The target was a DUF2237 domain-containing protein from Chytriomycetaceae, possibly one domain of a longer chain, and the binder was a 67-residue minibinder.

Target sequence: MFSRRIIASLRAPTLPIRPPSKLTVNQHRYFALHRQSTMPNSHASTQLNVYGEPMSTCCTNPMTGFFRTGSCETDEVNDVGIHTVCVRITSAFLDHQKELGNDLKTPRKEFGFPGLKDGDRWCVCARRWKQSIDDGVVAKVILQSTHIKTLRVLGMSVQDLQQYSE

Starting binder sequence: QEPDYERRFAENLIKVKGLTPEQAREIIRYVKKRGYDLYDDQAHQLVKYLVKKYRSSGKSIRAVLEE

Predicted structure:
């Protein structure tokens, strides 16, 4: 009758991603420490798309993403603009954004902005994409490459975004 | 623009890029004078470029901005 999660719940040492053996002796410590210190954090930092799956690449030519990794990766500290939406760029979108002070057409080679053209894919600031939608200028999005943070930032569900999916 | 973008931008310059508050204000003023909104990608990319030049040049921030 008392259905507690006995094994995991109490004060059992946690069962996280621990190695198969205990980490109390030199050998086990050495192995655990080597795993921790040699594993790159980049794998642990795989970011999720709006479906909760590993996010797909948005584009590598031009190389997009706030961090220029090709994926719409973001963080809490550097990506103030929240560049999380993988957008299929159109001329109408570019013209609209330029009129609003966001010139995405002109290359800026000196600081690594390639200039965009119709048909490109690009990780766009979430609020800038929403601005265009609200103004009736629709650019489609690639949802498998759109970061899950977009949902909270824009107050949209996956279903809301699906109507703009390519 | 959101009310907090300038503050968050400044905090990034100070806490992450290691600039003084005065240097951060100078960069932000410059970026805005160039016509960028602080949340746009190009504002950040311009800042990365300027900070890189500052770090590699031995010049003051002001001198880098005047180039």

The target site consisted mostly of loops, presenting aromatic residues (Phe66, Phe111, Phe113), basic residues (Arg68, Arg127, Arg128) and a stretch containing Val77, Asn78 and Val80. The binder faced it with helix 1, helix 3 and the loop preceding helix 3.

All structures and effects on binding described here were computed, not measured. Each mutant was built on, and compared with, the best binder so far, termed the working design. Substitutions were carried forward only where stated.

## Mutant 1: V51I

The modeled complex suggested that V51I tightened binding. Neither valine nor isoleucine at this helix 3 position made steady contact with the target, although binder Arg8 gained packing against target Val80. Any benefit of the extra methyl group was probably indirect. Ile51 was retained.

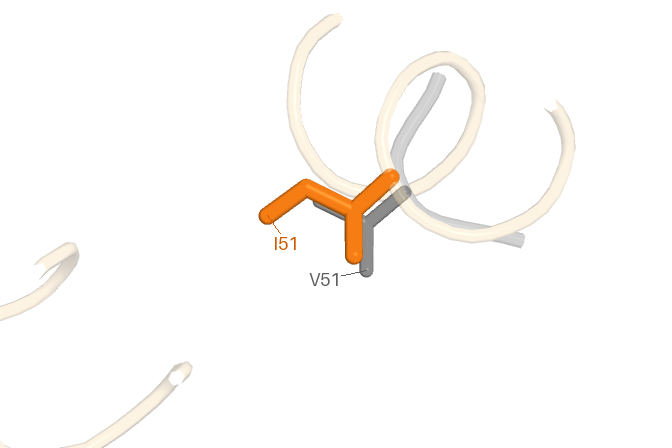
V51I, with no target residue near enough to draw; close-ups show the old side chain in gray, the new in orange and target residues in blue. These views use one predicted model apiece and draw its polar contacts as dashes; only those that persist from model to model count as bonds in the text.

## Mutant 2: V16S

With V16S, predicted affinity decreased. Both side chains at this helix 1 position only grazed target Val77 and Asn78, but binder Arg8 lost its packing on target Val80. The smaller, polar serine may have supported the helix less well.

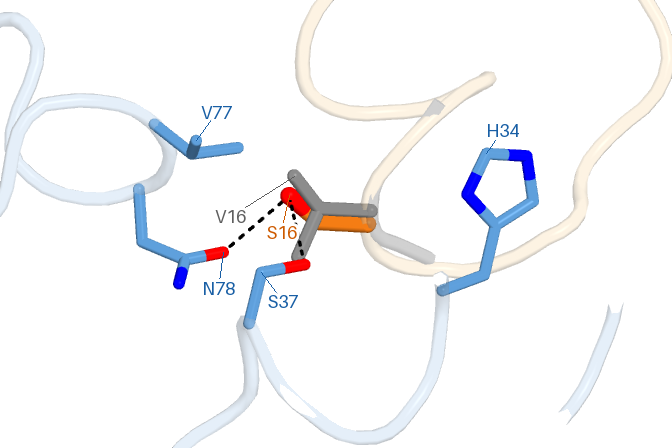
V16S near target Val77 and Asn78, with the old binder overlaid on the new pose.

## Mutant 3: Y5T and Q45K

Following Y5T and Q45K, the target was expected to be bound far less well, and no reliable pose emerged. Binder Tyr5 in helix 1 had packed against target Val80 and Arg127 and hydrogen-bonded to the latter. Binder Gln45 in helix 3 had hydrogen-bonded to the backbone of target Phe66 and rested against Arg68 and Phe111. Loss of the ring or a positive charge near Arg68 could each have been responsible.

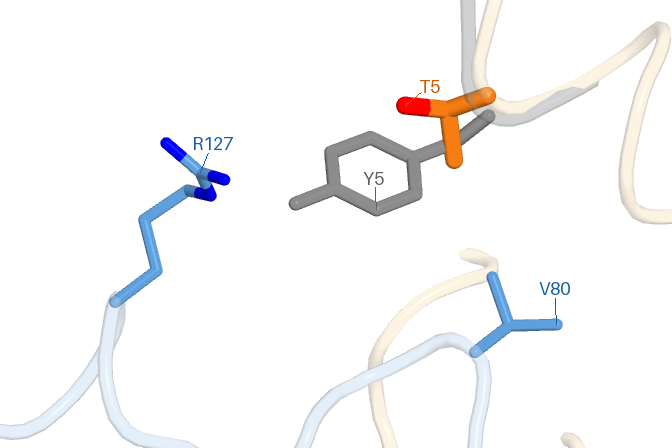
Y5T beside target Val80 and Arg127, with the mutant overlaid on the earlier pose.

## Mutant 4: Y5F

Under Y5F, modeled binding was impaired. Phenylalanine kept the packing against target Val80 and Arg127 but could not hydrogen-bond to Arg127, suggesting that the tyrosine hydroxyl contributed in addition to the ring.

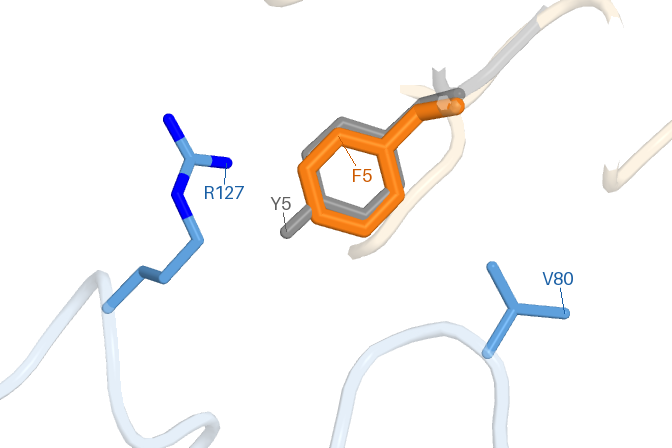
Y5F beside target Val80 and Arg127.

## Mutant 5: N12M

The model indicated that N12M tightened binding greatly. Asn12 in binder helix 1 had hydrogen-bonded to the backbone of target Val77, whereas methionine only brushed Val77 and Asn78. Meanwhile, binder His44 gained a hydrogen bond to the backbone of target Asn78. A flexible, nonpolar side chain may have let this loop settle better against the binder, though the contacts hardly explained so large a gain. Met12 was retained.

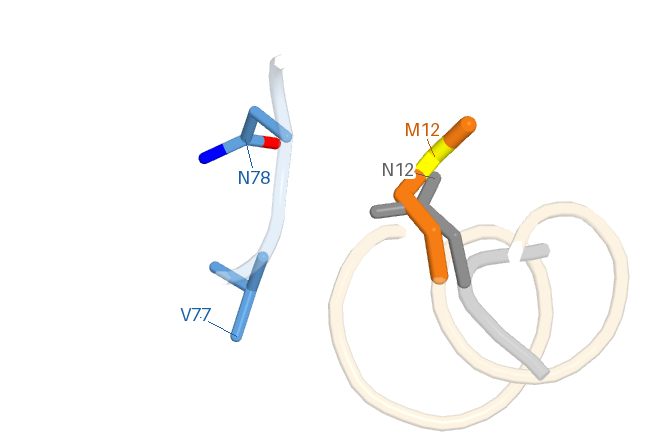
N12M beside target Val77 and Asn78.

## Mutant 6: Q23E and Q45M

With Q23E and Q45M, predicted affinity fell sharply. Binder position 23, in helix 2, had no steady target contact before or after. Met45 packed against target Phe111 and Phe113 but lacked glutamine's hydrogen bond to the Phe66 backbone and its contact with Arg68.

The pose shifted: binder Tyr36 and Asp40 gained contacts with target Arg108 and Asn102, respectively, while binder Gln42 left target Phe111 and binder His44 lost its bond to target Asn78. Position 45 was the likelier cause, but this pair did not isolate it.

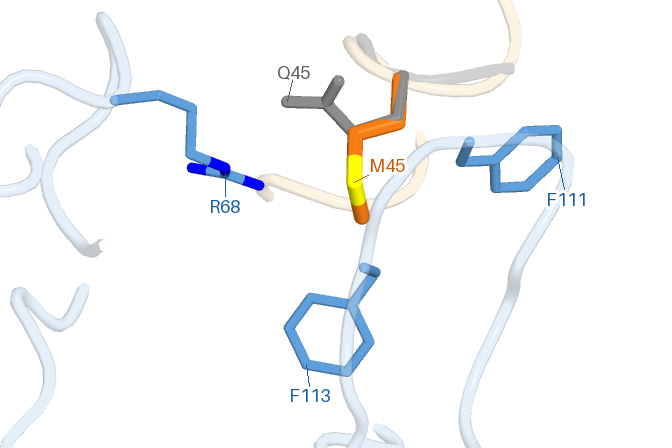
Q45M with target Arg68, Phe111 and Phe113, with the old binder overlaid on the new pose.

## Mutant 7: E11R

After E11R, the target was predicted to be bound less well. Neither residue at this helix 1 position steadily contacted the target. Binder Asp40 gained packing on target Asn102, while binder His44 lost its bond to the target Asn78 backbone. How the charge reversal produced these changes was unclear.

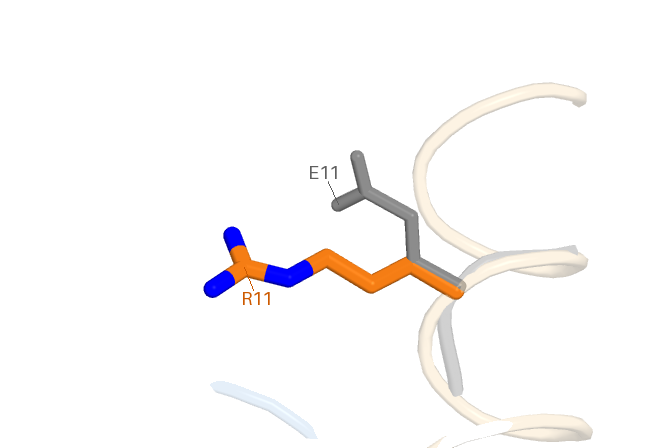
E11R, with no target residue near enough to draw.

## Mutant 8: D41Y

Under D41Y, computed binding was impaired. Asp41 in binder helix 3 had formed a salt bridge with target Arg68, and had packed against target His83 and hydrogen-bonded to it through its own backbone. Tyrosine kept the His83 contacts and packed on Phe66 and Arg68, but replaced the salt bridge with a hydrogen bond.

The pose shifted, giving binder Glu2 and Arg8 new polar contacts while Gln42, His44 and Gln45 each lost an interaction. The added bulk apparently did not compensate for the loss of a compact, charged partner for target Arg68.

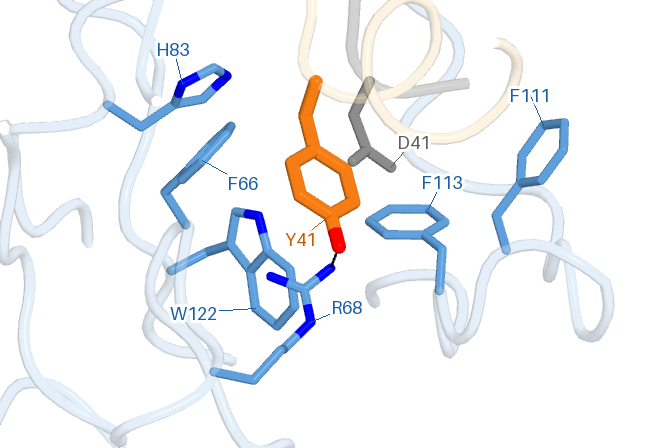
D41Y among target Phe66, Arg68 and His83.

## Mutant 9: D40I

The modeling suggested that D40I loosened binding severely, and it yielded no dependable pose. Asp40, in the binder loop before helix 3, had formed a salt bridge with target Arg128. Isoleucine could not pair with that charge, and its branched side chain may also have distorted the loop.

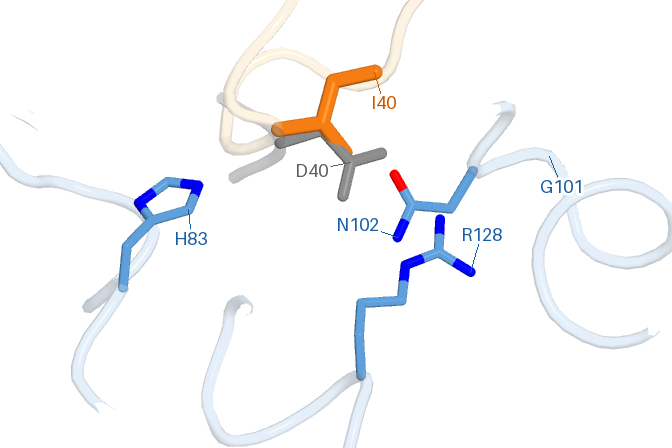
D40I near target His83, Asn102 and Arg128.

## Mutant 10: E11R and H44Y

With E11R and H44Y, predicted affinity increased. Binder position 11 again made no steady target contact. In helix 3, His44 had packed against target Phe66 and Val80 and bonded to the Asn78 backbone. Tyr44 kept the Phe66 contact and both packed against and hydrogen-bonded to Asn78.

Because E11R alone had been unfavorable on the same working design, the gain probably came from tyrosine, whose longer, hydroxyl-tipped ring could span Phe66 and Asn78. Both substitutions were retained.

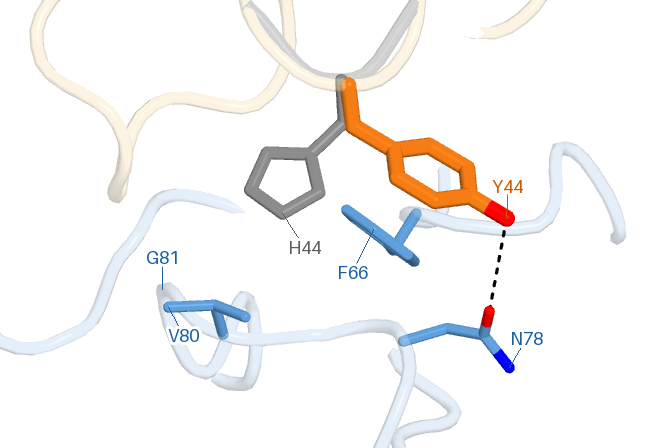
H44Y among target Phe66, Asn78, Val80 and Gly81.

## Mutant 11: E2Q and D37T

Following E2Q and D37T, much poorer binding was expected, and the complex could not be modeled with confidence. Binder Glu2, near the N terminus, had no steady target contact in the working design, whereas binder loop residue Asp37 formed a salt bridge with target Arg128. Loss of that pairing was the more plausible cause, although both substitutions removed a negative charge and neither was tested alone.

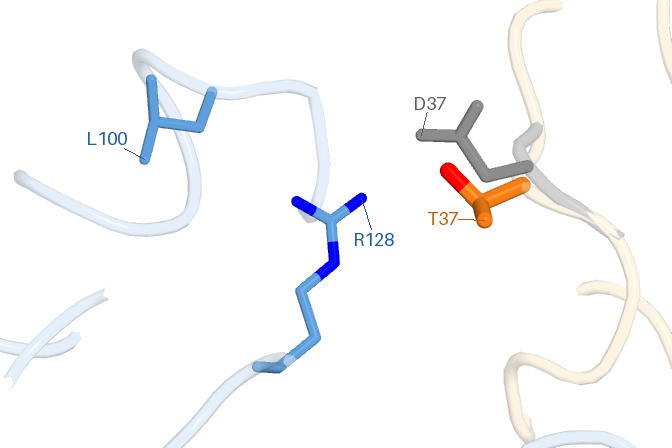
D37T near target Leu100 and Arg128, with the mutant overlaid on the earlier pose.

## Mutant 12: Q45V and Y49H

Under Q45V and Y49H, modeled binding was impaired, and the binder adopted a different pose. Val45 still touched target Phe111 but lost the Phe66 backbone bond and the Arg68 contact. One turn along helix 3, Tyr49 had packed against target Glu110 and Phe111, whereas histidine made no steady contact. Either shorter side chain could have loosened the hold on this surface.

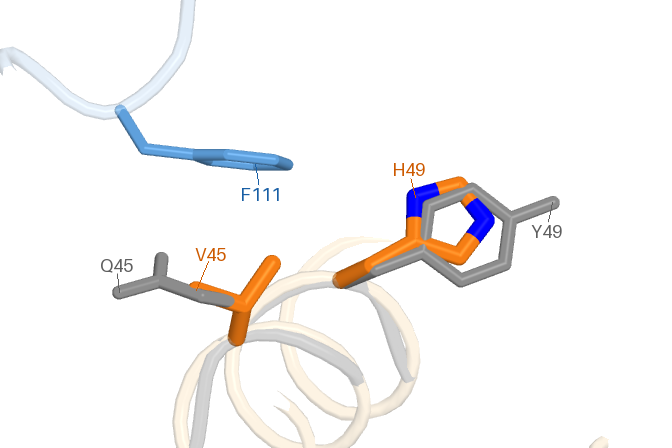
Q45V and Y49H near target Phe111, with the old binder overlaid on the new pose.

## Mutant 13: Y39Q and Q42E

The modeled complex indicated that Y39Q and Q42E weakened binding greatly. Binder loop residue Tyr39 had lain against target Arg127 and Arg128, while glutamine contacted Cys125 instead. Gln42 in binder helix 3 had hydrogen-bonded to the target Asp103 backbone and packed against Phe111 and Phe113. Glutamate kept only Phe111 and added a salt bridge with target Arg108.

In the shifted pose, binder Tyr44 and Gln45 lost their bonds to target Asn78 and Phe66. Binder Arg8 gained backbone hydrogen bonds to target Asp79 and Val80 but approached the like-charged Lys149. The new interactions apparently did not offset the losses, which could not be assigned to either substitution alone.

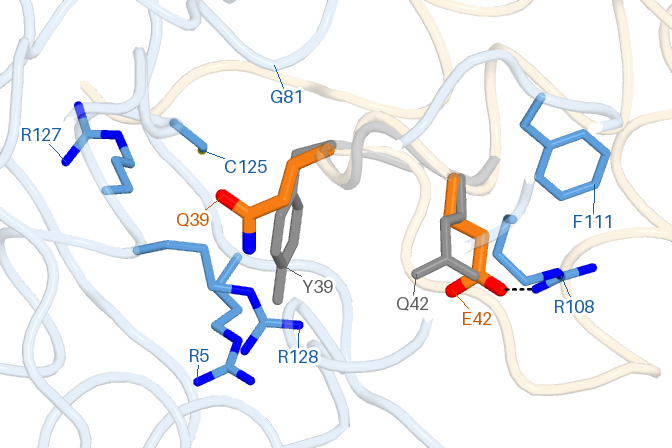
Y39Q and Q42E with target Arg108, Phe111, Cys125, Arg127 and Arg128, with the old binder overlaid on the new pose.

## Mutant 14: V16L

With V16L, predicted affinity decreased steeply. Leucine packed against target Val77, as valine now did in the working design, but binder Tyr44 lost its hydrogen bond to target Asn78. The larger side chain may have nudged this target loop. Together with V16S, this suggested a need for a compact nonpolar residue.

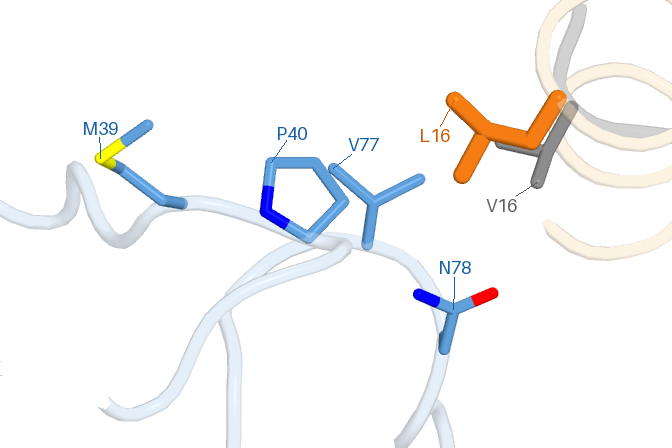
V16L near target Met39, Pro40, Val77 and Asn78.

## Mutant 15: D41E

After D41E, the target was predicted to be bound far less well. Glutamate preserved the salt bridge with target Arg68 and the His83 contacts. However, binder Gln42 lost its packing on target Phe113, and binder Tyr44 disengaged from target Asn78. The extra methylene probably altered how helix 3 was seated, so side-chain length appeared to matter even with the charge intact.

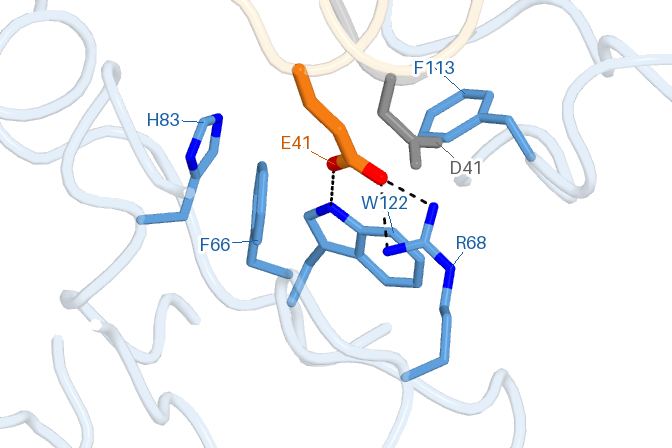
D41E among target Phe66, Arg68, His83 and Phe113.

## Mutant 16: L46T

Under L46T, computed binding was strongly impaired. Leu46 in binder helix 3 had packed against target Phe111, which threonine scarcely reached. The pose shifted, separating binder Gln42 from target Phe113 and binder Tyr44 from target Asn78. The shorter, more polar threonine likely covered the ring poorly and favored the helix less.

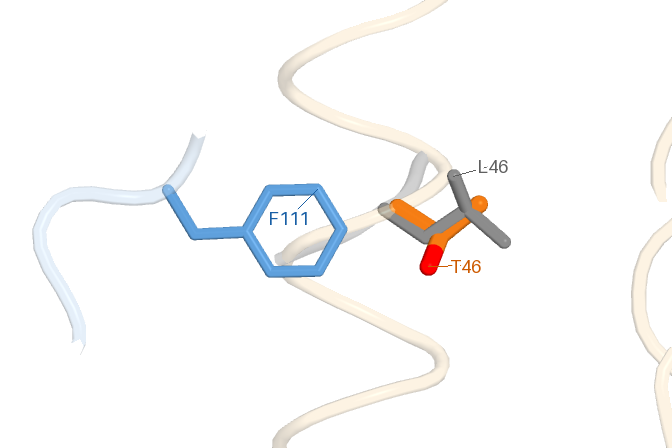
L46T beside target Phe111, with the old binder overlaid on the new pose.

## Mutant 17: Q45M

The model suggested that Q45M loosened binding markedly. Methionine retained packing against target Phe111 but lost the Phe66 backbone hydrogen bond and the Arg68 contact. Tested alone, it supported the inference that the glutamine amide mattered, consistent with the poorer predictions for all three paired mutants that replaced Gln45.

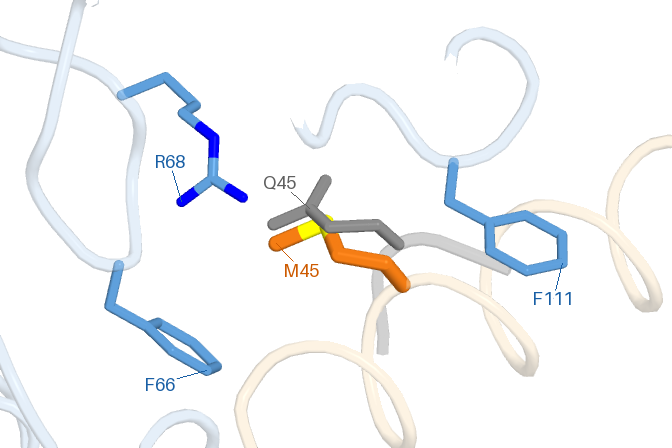
Q45M among target Phe66, Arg68 and Phe111.

## Final design and target preferences

The best design was mutant 10, which carried E11R, N12M, H44Y and V51I. It was predicted to bind far better than the starting binder, with a confidently modeled interface.

Final binder sequence: QEPDYERRFARMLIKVKGLTPEQAREIIRYVKKRGYDLYDDQAYQLVKYLIKKYRSSGKSIRAVLEE

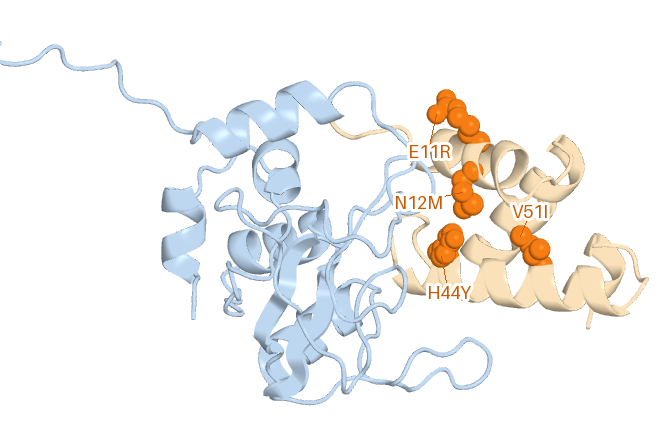
The final complex, with the target in pale blue, the binder in pale orange and side chains differing from the start as orange spheres.

The predictions favored a binder anchored by helix 3 and its preceding loop. Position 41 called for a short acid against target Arg68, and position 45 for an amide reaching the target Phe66 backbone. Binder Asp40 paired with target Arg128, supported by Asp37 and Tyr39, although these two were changed only alongside other residues. Target Phe111 was covered by the nonpolar binder Leu46, together with Gln42, Gln45 and Tyr49.

Along the target's Val77 to Val80 loop, the predictions favored binder Met12 and the compact Val16 against Val77, Tyr5 against Val80, and probably Tyr44 bonded to Asn78. They disfavored removing the interface aspartates, lengthening residues 16 or 41, shrinking residues 16 or 46, and giving up the Tyr5 hydroxyl or the Gln45 amide. Keeping a side chain's charge or nonpolar character was not sufficient when its size changed.